The target was a type II toxin-antitoxin system RelE/ParE family toxin from Acidobacteriota.

Target sequence: MHELPLTADDHSVHSRGADTELAEAREWYAHQREDLDLEFMQSIDDAFSRIVANPHQYPNVYRSLRRCVVHRFPFAIFYELAVDEVKVIAVFHSRRDPERWKSRG

Starting nanobody, numbered sequentially rather than by an antibody scheme: EVQLVESGGGLVQPGGSLRLSCAASGGFGRFDAMGWFRQAPGKEREFVAAILWRSGNTAYADSVKGRFTISADNSKNTAYLQMNSLKPEDTAVYYCAKLSLFGTYDWGQGTLVTVSS

This is the structural model for those sequences.
């Protein structure tokens, strides 16, 4: 299990979204080991494929928000379902304060 | 607004094949996908297949695995759904979609596929 420091969200609270969180995590893993960022992104792609194929398979964890665990990395994808559409709300480190993803959306 | 131009539907006998095409306008980010959903009379729309545009990862509904293959031609911004070994239960209106996980989905107008002897 690869660990990302929990300092990434300290300085940019109001501008953060899921795509920014992914970019920051990818960049961090790129500096840790050759190809680790590629392995991370492959795990994200695999999680995305699971969500798209069956978005109801993961139970609600808070109101309408659902959580898909990213394999091998300490991340989860948080998403909502709205009328046949998946909308990713956050890509969040598993040990992060739950209030940060609960306030999104 | 993304425009989706669908083609390829029609009438085919059980065991036959059809290939659906969907050309999309606009650019694709990493978490944009092209896919198909289908809706049979009296039933809810269901997922059929999708392909992530940049990675090429595919996803399929269990009911079509091994029979349907989704692919993409990035130079033409076009996705294809090859449907083999068609069964009467595959009869539906097939909707192409551009799936954006960080935005909204865009939907095609639908194309009728009828599998009947």
């Amino acid at each position: 299990m690869h660990e990302l420091p929990l300092t990434a969200d300290d300085h940019s609270v109001h501008s953060r979204g899921a795509d920014t969180e992914l970019a920051e995590a990818r960049e961090w893993y790129a500096h840790q080991r050759e190809d680790l960022d590629l392995e991370f992104m492959q795990s994200i792609d695999d999680a995305f494929s699971r969500i798209v194929a069956n978005p109801h398979q993961y139970p609600n964890v808070y109101r309408s928000l659902r959580r898909c665990v990213v394999h091998r990395f300490p991340f989860a994808i948080f998403y909502e379902l709205a009328v046949d559409e998946v909308k990713v709300i956050a890509v969040f480190h598993s040990r992060r304060d739950p209030e940060r993803w609960k306030s999104r959306g | 607004e993304v425009q989706l131009v669908e083609s390829g539907g029609g009438l085919v006998q059980p065991g036959g094949s059809l290939r659906l095409s969907c050309a999309a306008s606009g650019g694709f980010g990493r978490f944009d996908a092209m896919g198909w959903f289908r809706q049979a009379p009296g039933k809810e729309r269901e997922f059929v297949a999708a392909i992530l545009w940049r990675s090429g990862n595919t996803a399929y509904a269990d009911s079509v695995k091994g029979r349907f293959t989704i692919s993409a031609d990035n130079s033409k911004n076009t996705a294809y759904l090859q449907m083999n070994s068609l069964k009467p239960e595959d009869t539906a209106v097939y909707y192409c979609a551009k799936l954006s996980l960080f935005g909204t989905y865009d939907w095609g107008q639908g194309t009728l596929v009828t599998v009947s002897s």

All structures, gains, losses and neutral effects described here were computed, not measured.

## Candidate 1

The first mutation was L to I at position 99 in the binder's CDR3, where leucine only grazed target V52. It was predicted to be helpful and entered the parent sequence. Isoleucine packed against V52, probably because its branch nearer the backbone suited this hydrophobic spot.

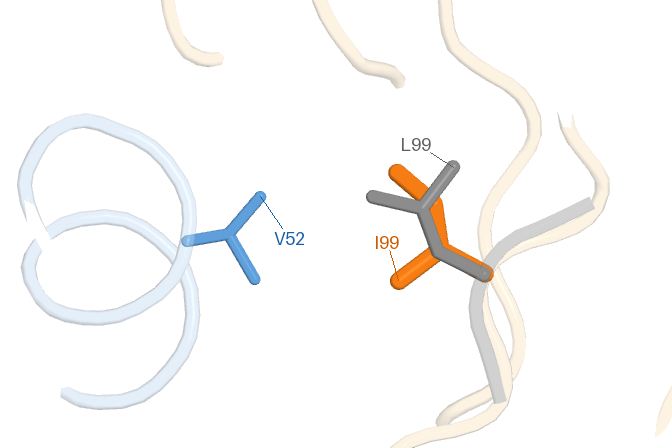
L to I at position 99 beside target V52, with the old side chain gray, the new one orange and target residues blue. Each close-up shows one of several predicted models, with close polar atoms joined by dashes; the text counts only contacts that most of the models share.

## Candidate 2

Y to W at position 105 replaced a CDR3 tyrosine that lay against target E85 and formed backbone-mediated hydrogen bonds with E85 and V86. The result was a predicted loss. Tryptophan contacted target D84, E85 and V86 but made neither bond, and binder W107 lost its hydrogen bond to E85. The broader packing apparently could not replace these polar interactions.

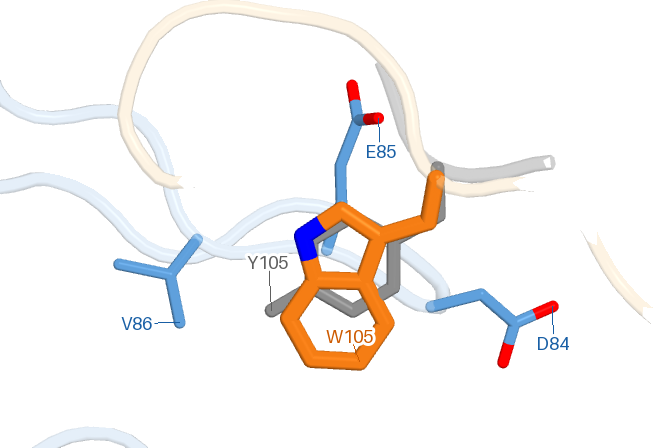
Y to W at position 105, with target D84, E85 and V86.

## Candidate 3

In CDR2, A to S at position 59 altered a residue resting against target S49. This candidate was expected to be a stronger binder, and S59 joined I99 in the parent sequence. Serine only brushed target S49 and A53, while binder Y105 gained packing with target V86. The local contacts did not explain the gain.

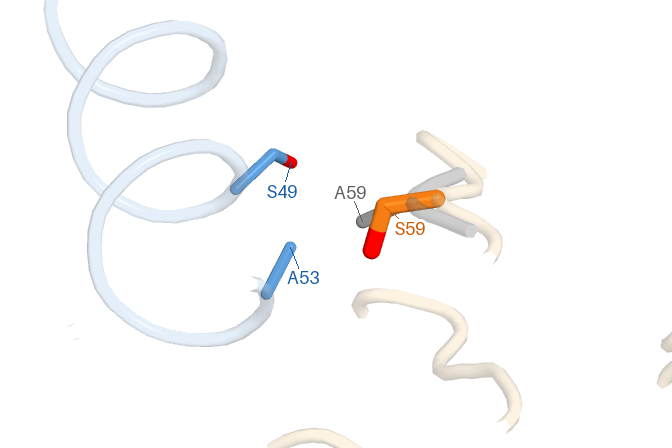
A to S at position 59, near target S49 and A53.

## Candidate 4

G to Y at position 103 added a ring where CDR3 had lightly touched target V86 and K87. The mutation was predicted to be very harmful. Tyrosine merely skimmed target D19, although binder R45 gained a salt bridge with target D84 and binder L101 gained packing with target V88. The loop may have accommodated such a bulky residue poorly.

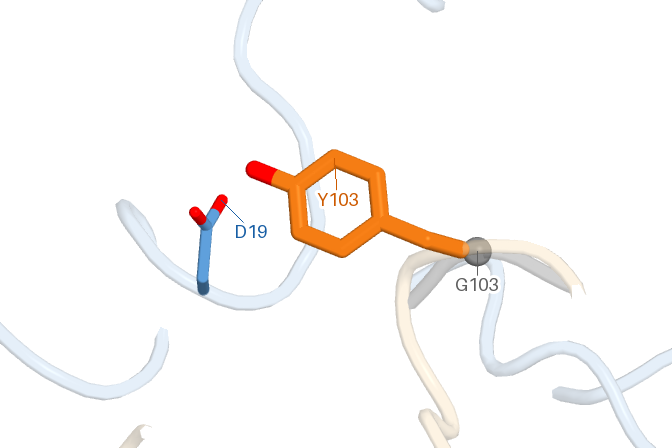
G to Y at position 103, with target D19.

## Candidate 5

R to Y at position 30 removed a CDR1 arginine that formed a salt bridge with target D45 but sat near the similarly charged target R26. Weaker binding was predicted. Tyrosine leaned on target M41, and binder F31 and S55 picked up contacts with D45. The salt bridge was probably worth more than these additions and any relief of repulsion.

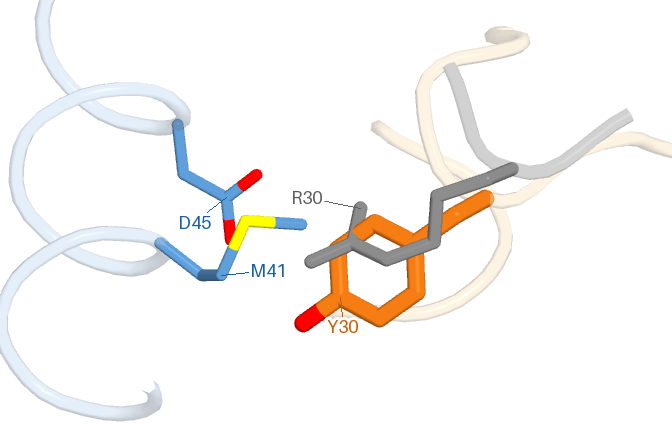
R to Y at position 30, beside target M41 and D45.

## Candidate 6

This candidate combined R to F at position 30, F to V at position 31 and S to M at position 55. Binder R30 had paired with target D45, which binder S55 grazed, and F31 had covered target L22, M41, I44 and F48. A large loss was predicted. No reliable binding arrangement emerged. Removing the salt bridge while shrinking a hydrophobic anchor was a plausible cause, but the individual effects could not be separated.

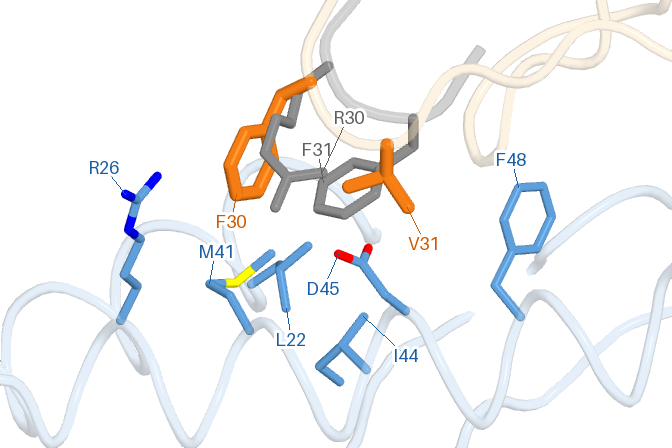
F to V at position 31 and R to F at position 30, with target L22, R26, M41, I44, D45 and F48.

## Candidate 7

R to M at position 30 and F to L at position 31 altered the same salt bridge and hydrophobic contact, while S to L at position 59 replaced a light touch on target S49 and A53. Together they were predicted to be harmful. M30 met target L22, A23 and M41, L31 kept target L22, I44 and F48, and L59 reached target S49, V52 and A53. However, the salt bridge disappeared, as did the hydrogen bond from binder N57 to target D46, suggesting that added nonpolar contact did not compensate along this acidic stretch of helix.

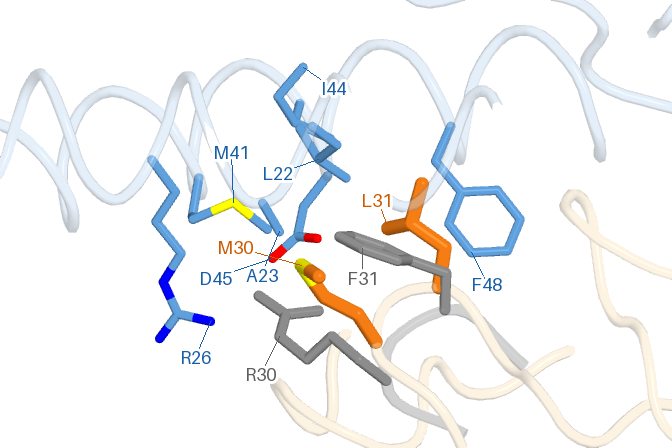
F to L at position 31 and R to M at position 30, with target L22, A23, R26, M41, I44, D45 and F48.

## Candidate 8

F to T at position 102 removed a CDR3 ring lying against target A18, D19, L22 and V88. The candidate was expected to be a weaker binder. Threonine scarcely reached D19 and V88, binder R30 lost its salt bridge, and binder F31 lost contact with target I44. The small, polar side chain probably left this surface poorly covered.

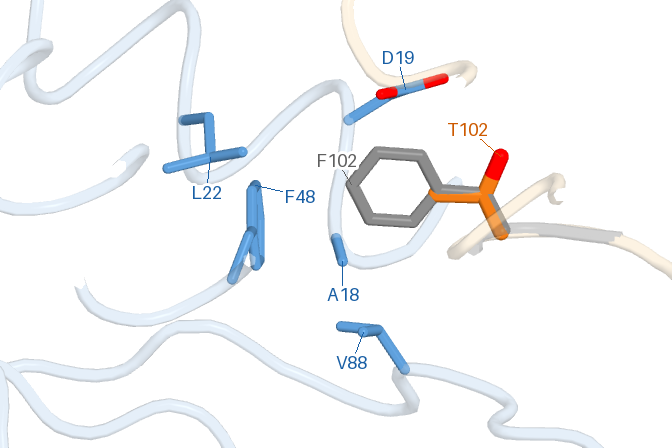
F to T at position 102, with target A18, D19, L22, F48 and V88.

## Candidate 9

F to L at position 102 exchanged the same ring, spanning target A18, D19, L22 and V88, for an aliphatic group. The predicted loss was large. Leucine retained only D19 and V88, suggesting that hydrophobicity without the ring's reach was insufficient. Why it fared worse than threonine was not evident from the contacts.

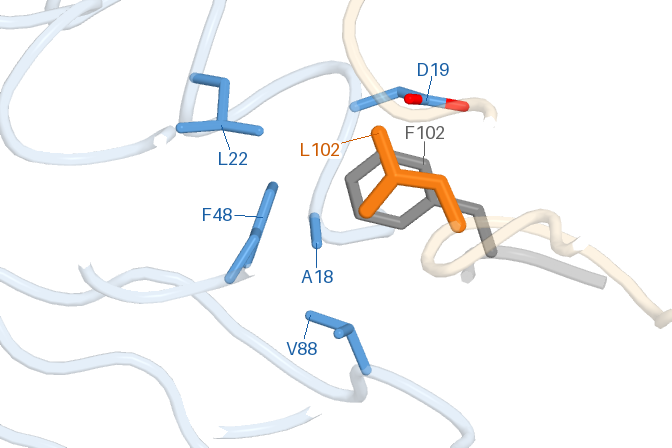
F to L at position 102, with target A18, D19, L22, F48 and V88.

## Candidate 10

Adjacent CDR3 residues changed together: F to W at position 102, G to V at position 103 and T to N at position 104. F102 had covered the patch around target A18, whereas G103 and T104 had only brushed target E85 through K87. The combination was predicted to be very harmful. The complex could not be modelled with confidence, so crowding within the loop remained only a possible explanation.

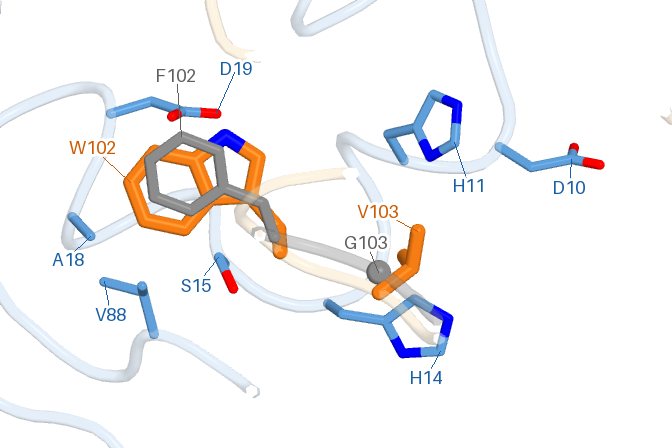
F to W at position 102 and G to V at position 103, with target D10, H11, H14, S15, A18, D19 and V88.

## Candidate 11

Y to D at position 105 replaced the tyrosine that packed and hydrogen-bonded along target E85 and V86. A much weaker binder was expected. No dependable placement on the target was found. Aspartate lacked the ring's packing surface and might also have been repelled by target D84 and E85.

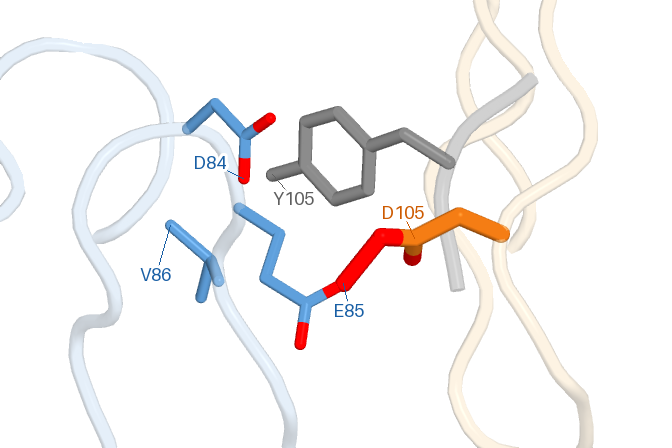
Y to D at position 105, with target D84, E85 and V86.

## Candidate 12

CDR2 received L to Y at position 52, N to M at position 57 and S to N at position 59. L52 had rested on target D45, N57 had hydrogen-bonded to target D46 and S49, and S59 had grazed target S49 and A53. The outcome was a large predicted loss, with the binding geometry left uncertain. Added bulk and the removal of the N57 amide could both have contributed.

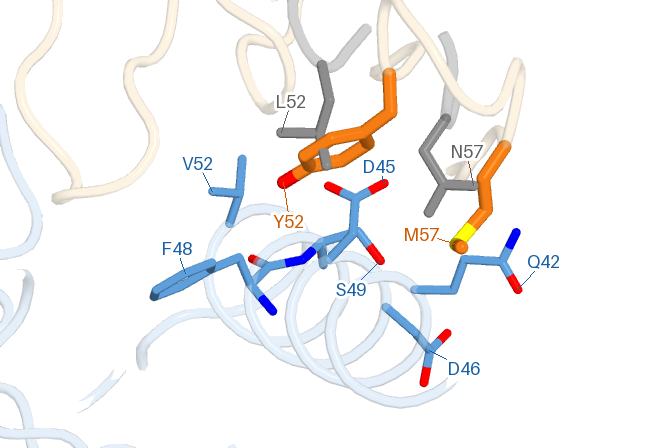
L to Y at position 52 and N to M at position 57, with target Q42, D45, D46, F48, S49 and V52.

## Candidate 13

A to V at position 50 accompanied F to H at position 102 and Y to K at position 105. Binder A50 had marginal contact with target V52, F102 covered target A18, D19, L22 and V88, and Y105 lay along target E85 and V86. Binding was predicted to be far weaker, and no trustworthy complex resulted. Replacing both aromatic residues with more polar ones may have been responsible, even though lysine could in principle complement the nearby acids.

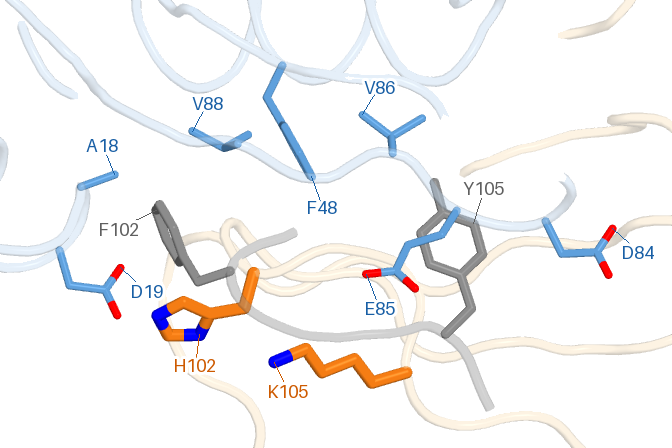
F to H at position 102 and Y to K at position 105, with target A18, D19, F48, D84, E85, V86 and V88.

## Candidate 14

S to D at position 59 introduced a charge where serine had lightly contacted target S49 and A53. It was predicted to be very harmful. Aspartate pressed against A53, and binder L101 traded packing with target V52 for V88. Partly stripping water from a carboxylate beside a nonpolar residue was probably costly.

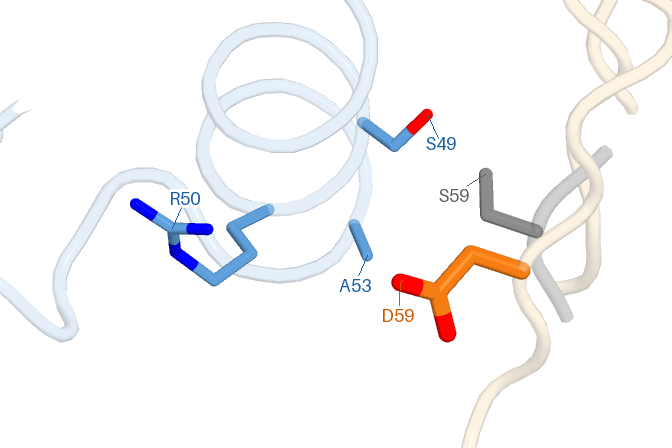
S to D at position 59, with target S49, R50 and A53.

## Candidate 15

CDR3 received L to F at position 101, G to S at position 103 and T to G at position 104. L101 had contacted target F48, V52 and V86 and shared a backbone hydrogen bond with target V88, while the other two had only skimmed the target. A gain was predicted, and all three mutations entered the parent sequence.

F101 lacked that hydrogen bond but nestled among target L22, I44, F48, I77, V88 and V91. S103 made no consistent contact, G104 grazed target V86, and binder F31 gained packing with target D45. Filling the hydrophobic pocket between the target's helices and strands was a plausible explanation, although none of the three mutations was introduced alone.

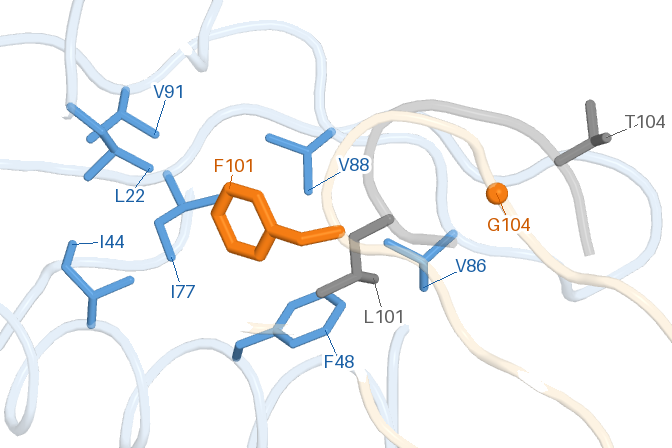
L to F at position 101 and T to G at position 104, with target L22, I44, F48, I77, V86, V88 and V91.

## Candidate 16

F to P at position 101 replaced the ring occupying that pocket, leaving S103 and G104 in place. This candidate was expected to be a weaker binder. Proline restored the backbone hydrogen bond with target V88 but packed against that residue alone, suggesting that filling the pocket mattered more than the bond.

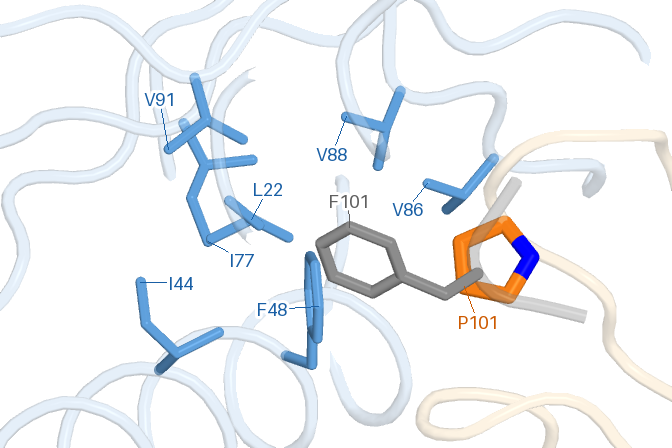
F to P at position 101, with target L22, I44, F48, I77, V86, V88 and V91.

## Candidate 17

F to W at position 31 enlarged the CDR1 ring that contacted target L22, M41, I44 and D45. The mutation was predicted to be harmless but offered no clear gain, so the parent sequence was retained. Tryptophan kept those contacts and added target F48, while binder S55 lost its packing with D45. The site apparently had room for either aromatic residue.

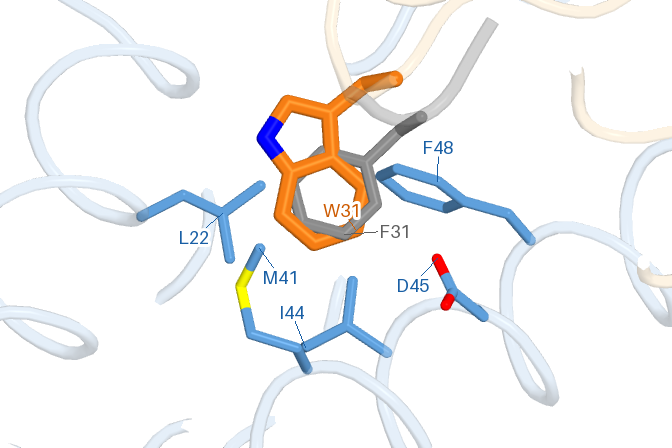
F to W at position 31, with target L22, M41, I44, D45 and F48.

## Candidate 18

F to R at position 102 put a positive charge in place of the ring lying on target A18, D19 and L22. A loss was predicted. Arginine found no stable partner, not even D19. Binder N57 gained contacts with target D45 and S49, while binder F31 and S55 lost theirs with D45. The flexible, charged chain seemed a poor substitute for a flat nonpolar surface.

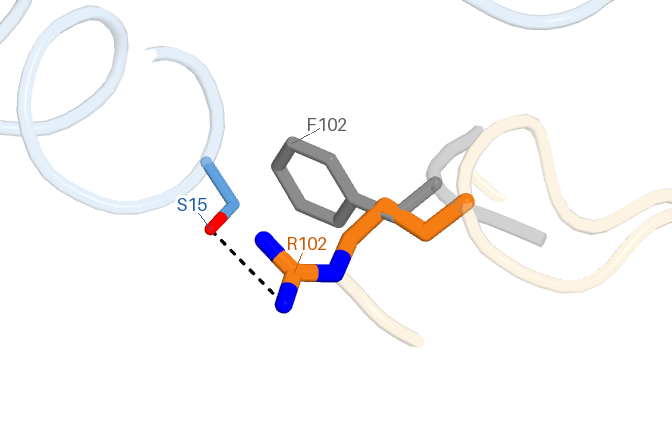
F to R at position 102, with target S15 and the old binder superimposed on the new pose.

## Final design and target preferences

Candidate 15 was the best overall and was expected to be a much stronger binder than the starting nanobody. It carried S59, I99, F101, S103 and G104, and its interface was modelled with confidence.

Final sequence: EVQLVESGGGLVQPGGSLRLSCAASGGFGRFDAMGWFRQAPGKEREFVAAILWRSGNTSYADSVKGRFTISADNSKNTAYLQMNSLKPEDTAVYYCAKISFFSGYDWGQGTLVTVSS

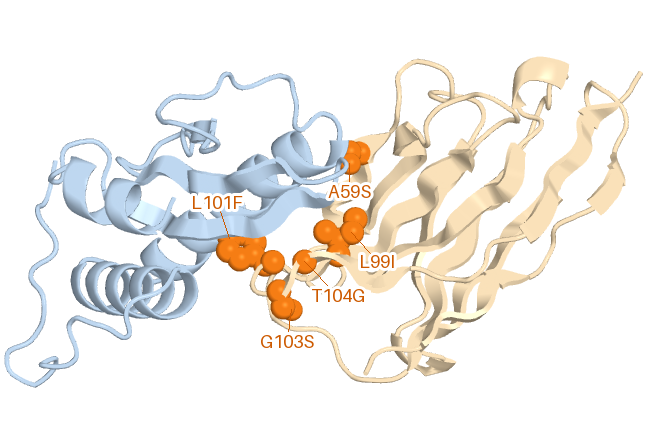
The final complex, with the target pale blue, the binder pale orange and side chains differing from the start shown as orange spheres.

The predictions favored aromatic binder residues around the target's hydrophobic center: phenylalanine at 101 in the pocket lined by I44, F48, I77 and V91, phenylalanine at 102 over A18, D19 and L22, and phenylalanine or tryptophan at 31 against M41 and I44. Binder I99 and framework F47 extended this packing to target V52.

Around that center, they favored keeping binder R30 paired with target D45, binder N57 bonded to target D46, and binder Y105 and W107 against target E85. Small, uncharged residues suited binder positions 59, 103 and 104. They disfavored aspartate at 59 or 105, tryptophan at 105, tyrosine at 103, proline at 101, every replacement tried at 102, and trading the polar contacts with target D45 and D46 for extra hydrophobic surface.